# Fitting an antibody to a helix-turn-helix regulator

Target, a helix-turn-helix transcriptional regulator from Mammaliicoccus: MICLKDPKQFREIIYKKGLSNSGLSKKANVSAATIHNLTREMSFITPITAKKICDALDLDFDVIFRIIENDTTKKSTLA

Starting antibody Fv: VH: QVQLVQSGAEVKKPGSSVKVSCKASGGTFSIHFISWVRQAPGQGLEWMGRILPILDRTNYAQKFQGRVTITADKSTSTAYMELSSLRSEDTAVYYCARGISPYAPSIGYFAYWGQGTLVTVSS VL: DIQMTQSPSSVSASVGDRVTITCRASQGIDDVLAWYQQTPGKAPKLLIYAASSLESGVPSRFSGSGSGTDFTLTISSLQPEDFATYYCQQAYDLPYTFGPGTKVDIK

In silico complex, binder last:
């Protein structure tokens, strides 16, 4: 599962790029609702959506996103 | 098929606490927000808060901040909502609900609901 | 908090009627709106998400429209099973909030 590292950092990056949420939505071809949710709430996005946002911002994935291990009832530690 | 099954009805005295359970089956538990929504008799729907089990991350409506605690047990795929300092106006059916998917903005479109738990606070 | 209002609060209608319910948000919420149907004694059922997208298994006589602050749910030809209370809900910002409901009664 993919989420933002830091929603505040993400908002600052968008601002410094001269973009609004609607501007990023248009540039990335991602719904405005998805961008809004991402900037204000911790939520997951698809790999395709993450790539669209990274391409629109000219950033590497690891600058703004992290991967969370999905759907495990226990950590990969002890059985 | 995704199913949410809640604990049974409860009768409580003012000032006490209630803890309602919501067991999920038929899908992935840990990556989905579980929300709690209540409905007083003859009234509308009120969102109380939510938890994301994989991150143990909660959000609470300001109205309930300080009185509600939402937790999850990933090993049993069960979410819990505890409401303390109960008053007569807390008499309601309490629902757990899950969004269509874990992805924005679908987290907030509640496609799956528990059967509801009536909590009666008698004065 | 984003306040949601609905109009009318109730409507009396006959089988076969076209029913229109409106919902208004206190601020712009884009298309991030859901509609629910609730029959007495049951949990709400999701009908429409993203203002206009029909949930799986929901009959095509239900449709939704709108964006920004003004939204509409339409039932093109009312059926006996459609007598229920309908709620709109915004999913744009926390806390998620619901409209007060519109009761559709048999005439």
């Amino acid at each position: 599962m993919i989420c933002l590292k830091d929603p505040k950092q993400f908002r600052e990056i968008i601002y410094k790029k001269g973009l609004s949420n609607s501007g990023l939505s248009k540039k990335a071809n991602v719904s405005a609702a998805t961008i809004h949710n991402l900037t204000r709430e911790m939520s997951f996005i698809t790999p395709i959506t993450a790539k669209k946002i990274c391409d629109a911002l000219d950033l590497d994935f690891d600058v703004i996103f992290r991967i969370i291990e999905n759907d495990t009832t226990k950590k990969s530690t002890l059985a | 098929q995704v199913q949410l099954v809640q604990s049974g009805a409860e009768v409580k005295k003012p000032g006490s606490s209630v803890k309602v359970s919501c067991k999920a089956s038929g899908g992935t538990f840990s990556i989905h927000f579980i929300s709690w929504v209540r409905q007083a008799p003859g009234q509308g729907l009120e969102w109380m808060g939510r938890i994301l089990p994989i991150l143990d991350r909660t959000n609470y409506a300001q109205k309930f901040q300080g009185r509600v605690t939402i937790t999850a047990d990933k090993s049993t795929s069960t979410a819990y909502m505890e409401l303390s300092s109960l008053r007569s106006e807390d008499t309601a059916v309490y629902y757990c609900a899950r969004g269509i998917s874990p992805y924005a903005p679908s987290i907030g479109y509640f496609a799956y609901w528990g059967q509801g738990t009536l909590v009666t606070v008698s004065s | 908090d984003i306040q949601m209002t609905q109009s009318p609060s109730s409507v009396s209608a006959s089988v076969g009627d076209r029913v229109t319910i409106t919902c208004r948000a206190s601020q712009g919420i884009d298309d991030v709106l859901a509609w629910y149907q609730q029959t007495p004694g049951k949990a709400p059922k999701l009908l429409i998400y993203a203002a206009s997208s029909l949930e799986s298994g929901v009959p095509s006589r239900f449709s939704g429209s709108g964006s920004g602050t003004d939204f509409t749910l339409t039932i093109s030809s009312l059926q006996p099973e459609d007598f229920a209370t309908y709620y709109c809900q915004q999913a744009y910002d926390l806390p998620y909030t619901f409209g007060p409901g519109t009761k559709v009664d048999i005439k």

Antibody residues carry H: or L: for the heavy or light chain and are numbered sequentially along each; unprefixed residues belong to the target. The site takes in a helical stretch from Ala33 to Arg40, the loop from Glu41 to Thr46, and Met1, Ile68 and Asn70. At the start, the light chain faces the helical stretch, CDR-H3 lies along the loop, and H:Arg50 forms a salt bridge with Glu41.

All structures here are predictions, and every change in binding is calculated from them rather than measured.

## The light chain at His36

What does L:D93Y do in CDR-L3?

Result: A predicted loss against the starting design. L:Asp93 hydrogen-bonds to His36 and forms a salt bridge with Arg40. The mutant cannot be docked reliably, so any explanation is tentative, but tyrosine may be too bulky for this polar spot.

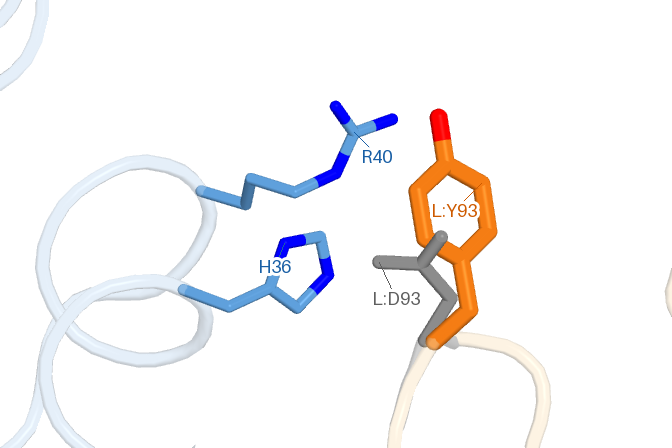
L:D93Y laid onto the earlier pose near His36 and Arg40, with the old side chain gray, the new one orange and target residues blue. Here and below, any dashes link polar atoms that lie close in one sampled model; the text goes by what most predictions agree on, which may be fewer bonds.

What does L:V32F do in CDR-L1?

Result: The modelled interface improves. Valine touches only Ala33, while phenylalanine also reaches His36, plausibly covering more of the helix. The pose shifts: H:Ala104 meets Thr34, H:Ile107 meets Glu41, and L:Leu94 leaves Glu41. This mutant becomes the best design so far.

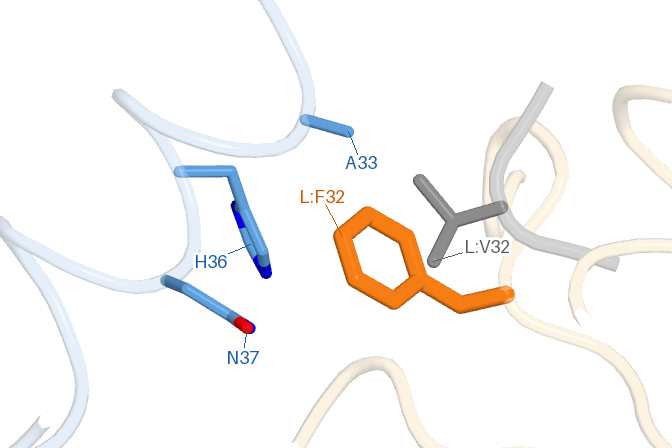
L:V32F with Ala33, His36 and Asn37.

## The CDR3 loops and the Glu41–Phe44 segment

How does H:I107F fare in CDR-H3?

Result: It is strongly disfavored by the calculation. H:Ile107 rests against Asn37, Glu41 and Ser43, and the mutant has no dependable pose. The larger, rigid ring may not fit among its present neighbours.

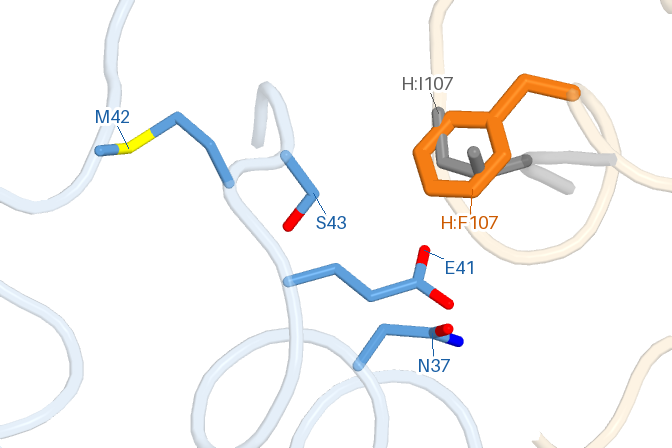
H:I107F with Asn37, Glu41, Met42 and Ser43.

What follows from L:Y96W in CDR-L3?

Result: The edit is predicted to weaken binding. The hydroxyl of L:Tyr96 hydrogen-bonds to Glu41, whereas tryptophan keeps no lasting contact, and H:Ile107 also loses touch with Glu41. This suggests that the carboxylate needs a well-placed donor more than a bigger ring.

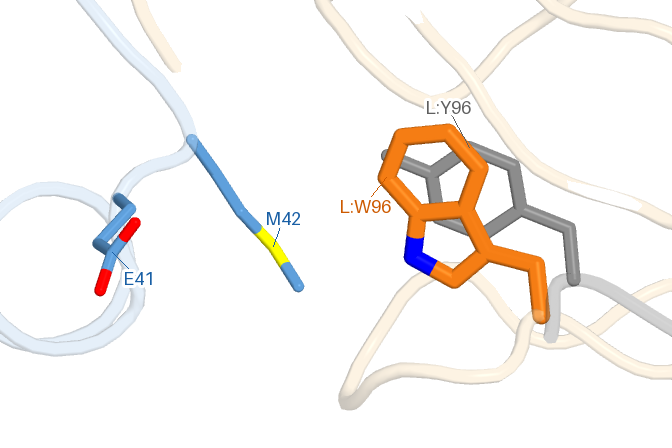
L:Y96W with Glu41 and Met42.

What happens with H:A104D in CDR-H3?

Result: A large predicted loss. H:Ala104 nestles against Thr34 and Asn37 while its backbone hydrogen-bonds to that of Phe44. No trustworthy pose emerges with aspartate, which may be too large or too polar for so close an approach.

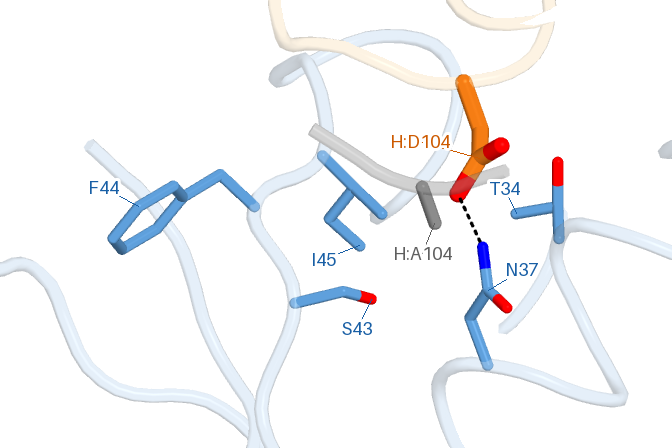
H:A104D with Thr34, Asn37 and Phe44.

And with H:A104N?

Result: The modelled interface deteriorates sharply, again without a reliable pose. Asparagine is neutral, so charge alone cannot explain both losses. More likely, the pairing with the Phe44 backbone leaves room for only a small side chain.

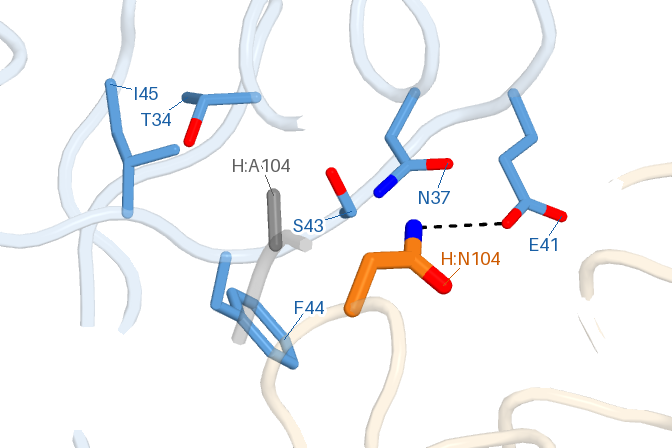
H:A104N with Thr34, Asn37 and Phe44.

What do H:T28G in CDR-H1 and H:P102G in CDR-H3 do together?

Result: The pair is predicted to weaken binding greatly. H:Thr28 only grazes Asn70, but H:Pro102 lies against Phe44 and shares a backbone hydrogen bond with it. The mutant's placement is uncertain. Glycine could loosen either loop, and the two effects cannot be separated.

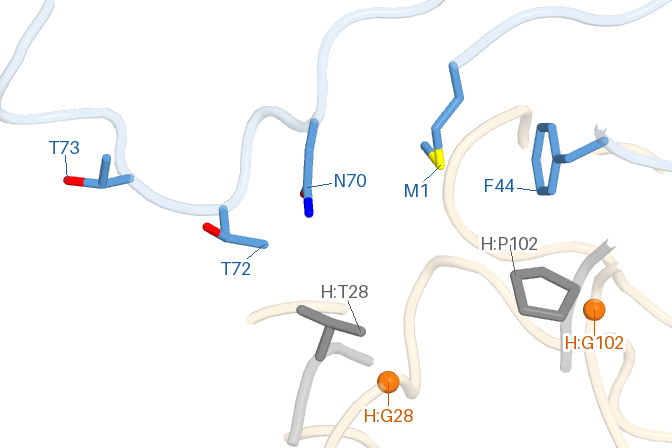
H:T28G and H:P102G with Met1, Phe44 and Asn70.

How does H:F33K fare in CDR-H1?

Result: A large predicted gain. Phenylalanine simply leans on Met42; lysine forms a salt bridge with Glu41 and a hydrogen bond to the Met42 backbone. Its long, positive side chain appears to satisfy acceptors that a ring cannot. H:Pro105 also reaches Thr34, and the H:Ile107 backbone hydrogen-bonds to Asn37. The best design so far now carries L:V32F and H:F33K.

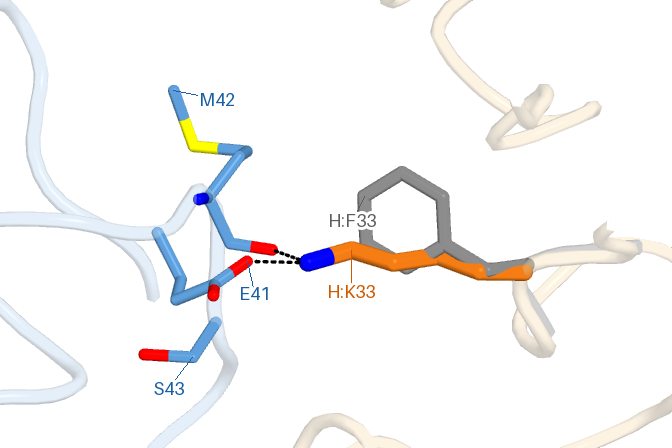
H:F33K with Glu41, Met42 and Ser43.

## The helix face and Glu41

What does L:F32Y change?

Result: The calculation strongly disfavors it. L:Phe32 by now touches Ala33, His36 and Asn37. Tyrosine keeps the first two and loses Asn37, while H:Ile31 picks up Asn70. The added hydroxyl may be hard to accommodate, though these modest contact changes do not explain the size of the loss.

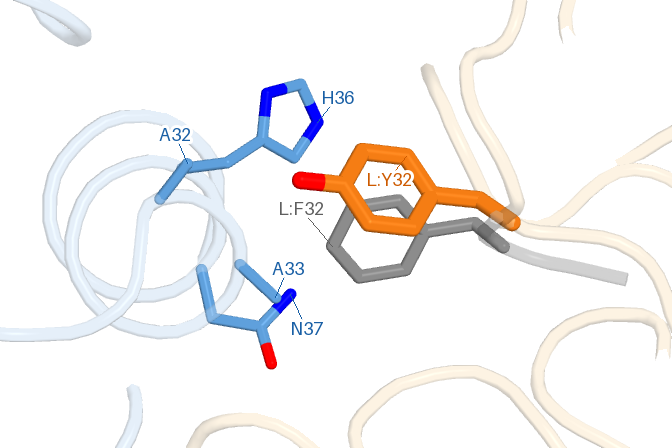
L:F32Y with Ala33, His36 and Asn37.

What happens when H:I107F and L:Y96R are combined?

Result: The pair is predicted to strengthen binding, and both edits join the best design so far. L:Arg96 replaces tyrosine's hydrogen bond to Glu41 with a salt bridge. H:Phe107 keeps isoleucine's packing against Asn37, Glu41 and Ser43, without the backbone bond to Asn37.

Elsewhere, H:Lys33 gives up its salt bridge, H:Pro102 trades Phe44 for Met1, H:Ile54 gains Phe44, and L:Asp93 comes near the like-charged Glu41. H:I107F alone was a large predicted loss, so its effect seems to depend on its surroundings. Both L:Arg96 and H:Lys33 are new since then, and no single edit can take the credit.

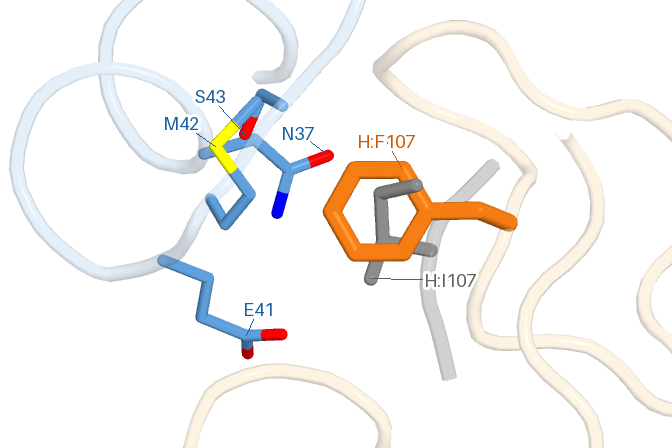
H:I107F with Asn37, Glu41, Met42 and Ser43.

## The heavy chain at Met42 and Asn70

What does H:R57V do in CDR-H2?

Result: Predicted binding is essentially unchanged, and the edit is not kept. Arginine lies against Met42, while the shorter valine makes no consistent contact. That packing seems dispensable, perhaps because H:Leu55 also covers Met42.

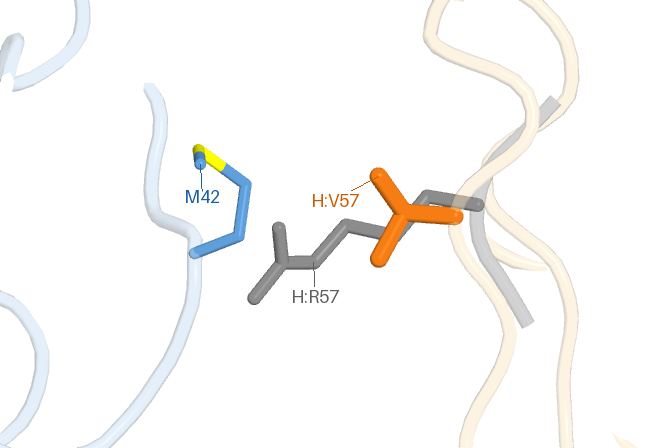
H:R57V with Met42.

What about H:S30Q in CDR-H1?

Result: The calculation shows no clear preference, so serine stays. Both residues hydrogen-bond to Asn70, suggesting that a short or a long polar side chain can serve here.

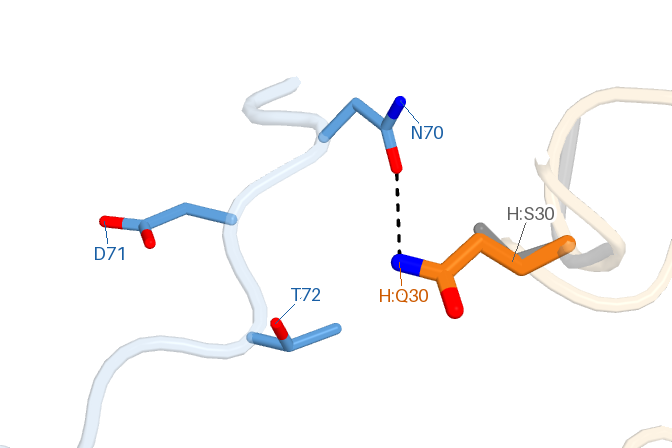
H:S30Q with Asn70, Asp71 and Thr72.

## Around Ala33 and Arg40

How do H:T28S and H:P105L fare together?

Result: The modelled interface deteriorates greatly. H:Pro105 in CDR-H3 sits against Ala33, whereas leucine only brushes Ser31, Ala33 and Thr34. H:Ser28 swaps threonine's faint contact with Asn70 for one with Lys75. H:Ala104 and L:Phe32 stop packing against Asn37, although the former gains a backbone hydrogen bond to it and H:Lys33 regains its salt bridge. Proline may hold the loop in shape, but neither edit is tested alone.

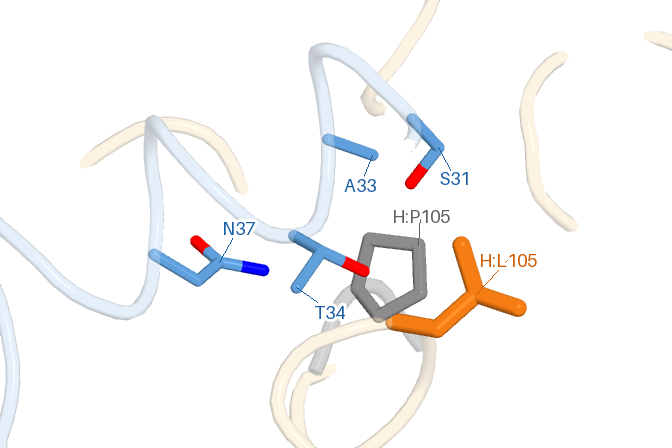
H:P105L with Ser31, Ala33, Thr34 and Asn37.

What does L:D93N do?

Result: Predicted binding holds about level, and aspartate is retained. Asparagine loses the Arg40 salt bridge but also removes a negative charge near Glu41, which it only skims. The two effects may cancel. This tolerance also hints that the earlier tyrosine suffered from its bulk.

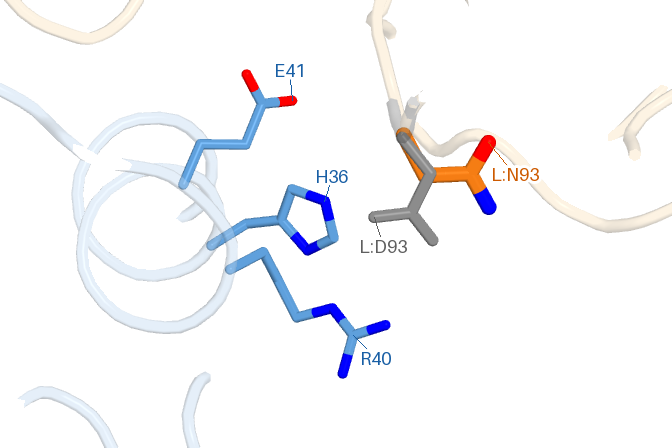
L:D93N with His36, Arg40 and Glu41.

What comes of H:T28S with L:F32D?

Result: A large predicted loss. L:Asp32 touches only Ala33, giving up the ring's contacts with His36 and Asn37, and H:Ser28 has no stable contact. The return of the H:Lys33 salt bridge does not compensate. Reduced coverage of the helix is a plausible cause, though H:T28S may contribute.

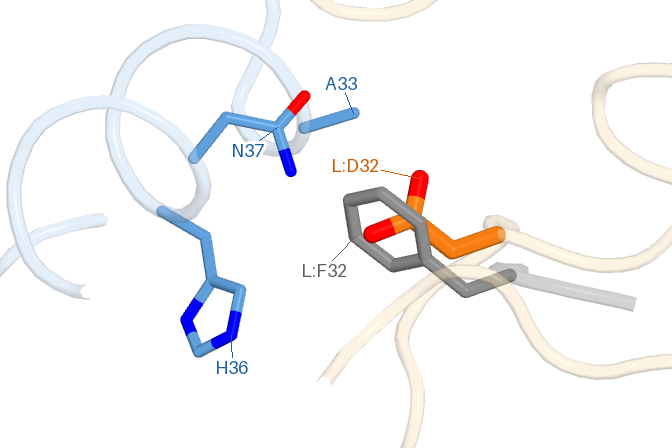
L:F32D with Ala33, His36 and Asn37.

## The best design and what the target wants

The overall best carries L:V32F, H:F33K, H:I107F and L:Y96R. Its interface is modelled with confidence, and it is predicted to bind much more strongly than the start.

Its sequence: VH: QVQLVQSGAEVKKPGSSVKVSCKASGGTFSIHKISWVRQAPGQGLEWMGRILPILDRTNYAQKFQGRVTITADKSTSTAYMELSSLRSEDTAVYYCARGISPYAPSFGYFAYWGQGTLVTVSS VL: DIQMTQSPSSVSASVGDRVTITCRASQGIDDFLAWYQQTPGKAPKLLIYAASSLESGVPSRFSGSGSGTDFTLTISSLQPEDFATYYCQQAYDLPRTFGPGTKVDIK

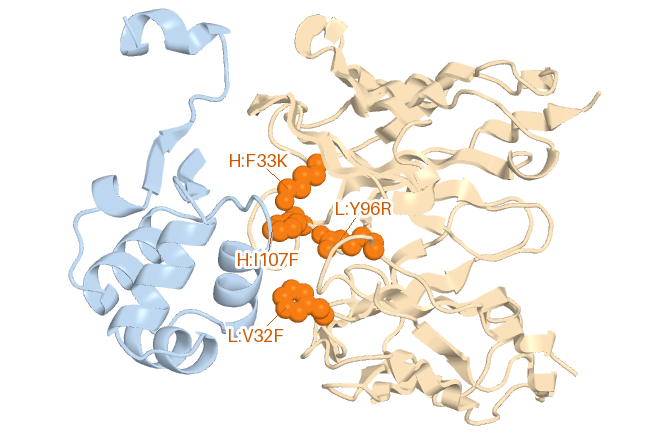
The final complex, with the target pale blue, the antibody pale orange and side chains that differ from the start as orange spheres.

The predictions favor positive side chains around Glu41 and Met42: H:Arg50 and L:Arg96 pair with the carboxylate, while H:Lys33 bonds to the Met42 backbone. The helix face at Ala33, His36 and Asn37 is best served by phenylalanine at L:32. Small H:Ala104 pairs with the Phe44 backbone, and H:Phe107 is favored only in the company of L:Arg96 and H:Lys33.

H:Tyr103, H:Leu52, H:Ile54 and H:Leu55, never varied here, provide hydrophobic packing across Met1, Met42, Phe44, Ile45 and Ile68. There is latitude at H:30 and H:57, and L:93 accepts aspartate or asparagine.

The calculations argue against larger polar residues at H:104, tyrosine at L:32 or L:93, and tryptophan at L:96. They also caution against replacing H:Pro102 or H:Pro105, or placing aspartate at L:32, although each of those edits is seen only alongside a change at H:28.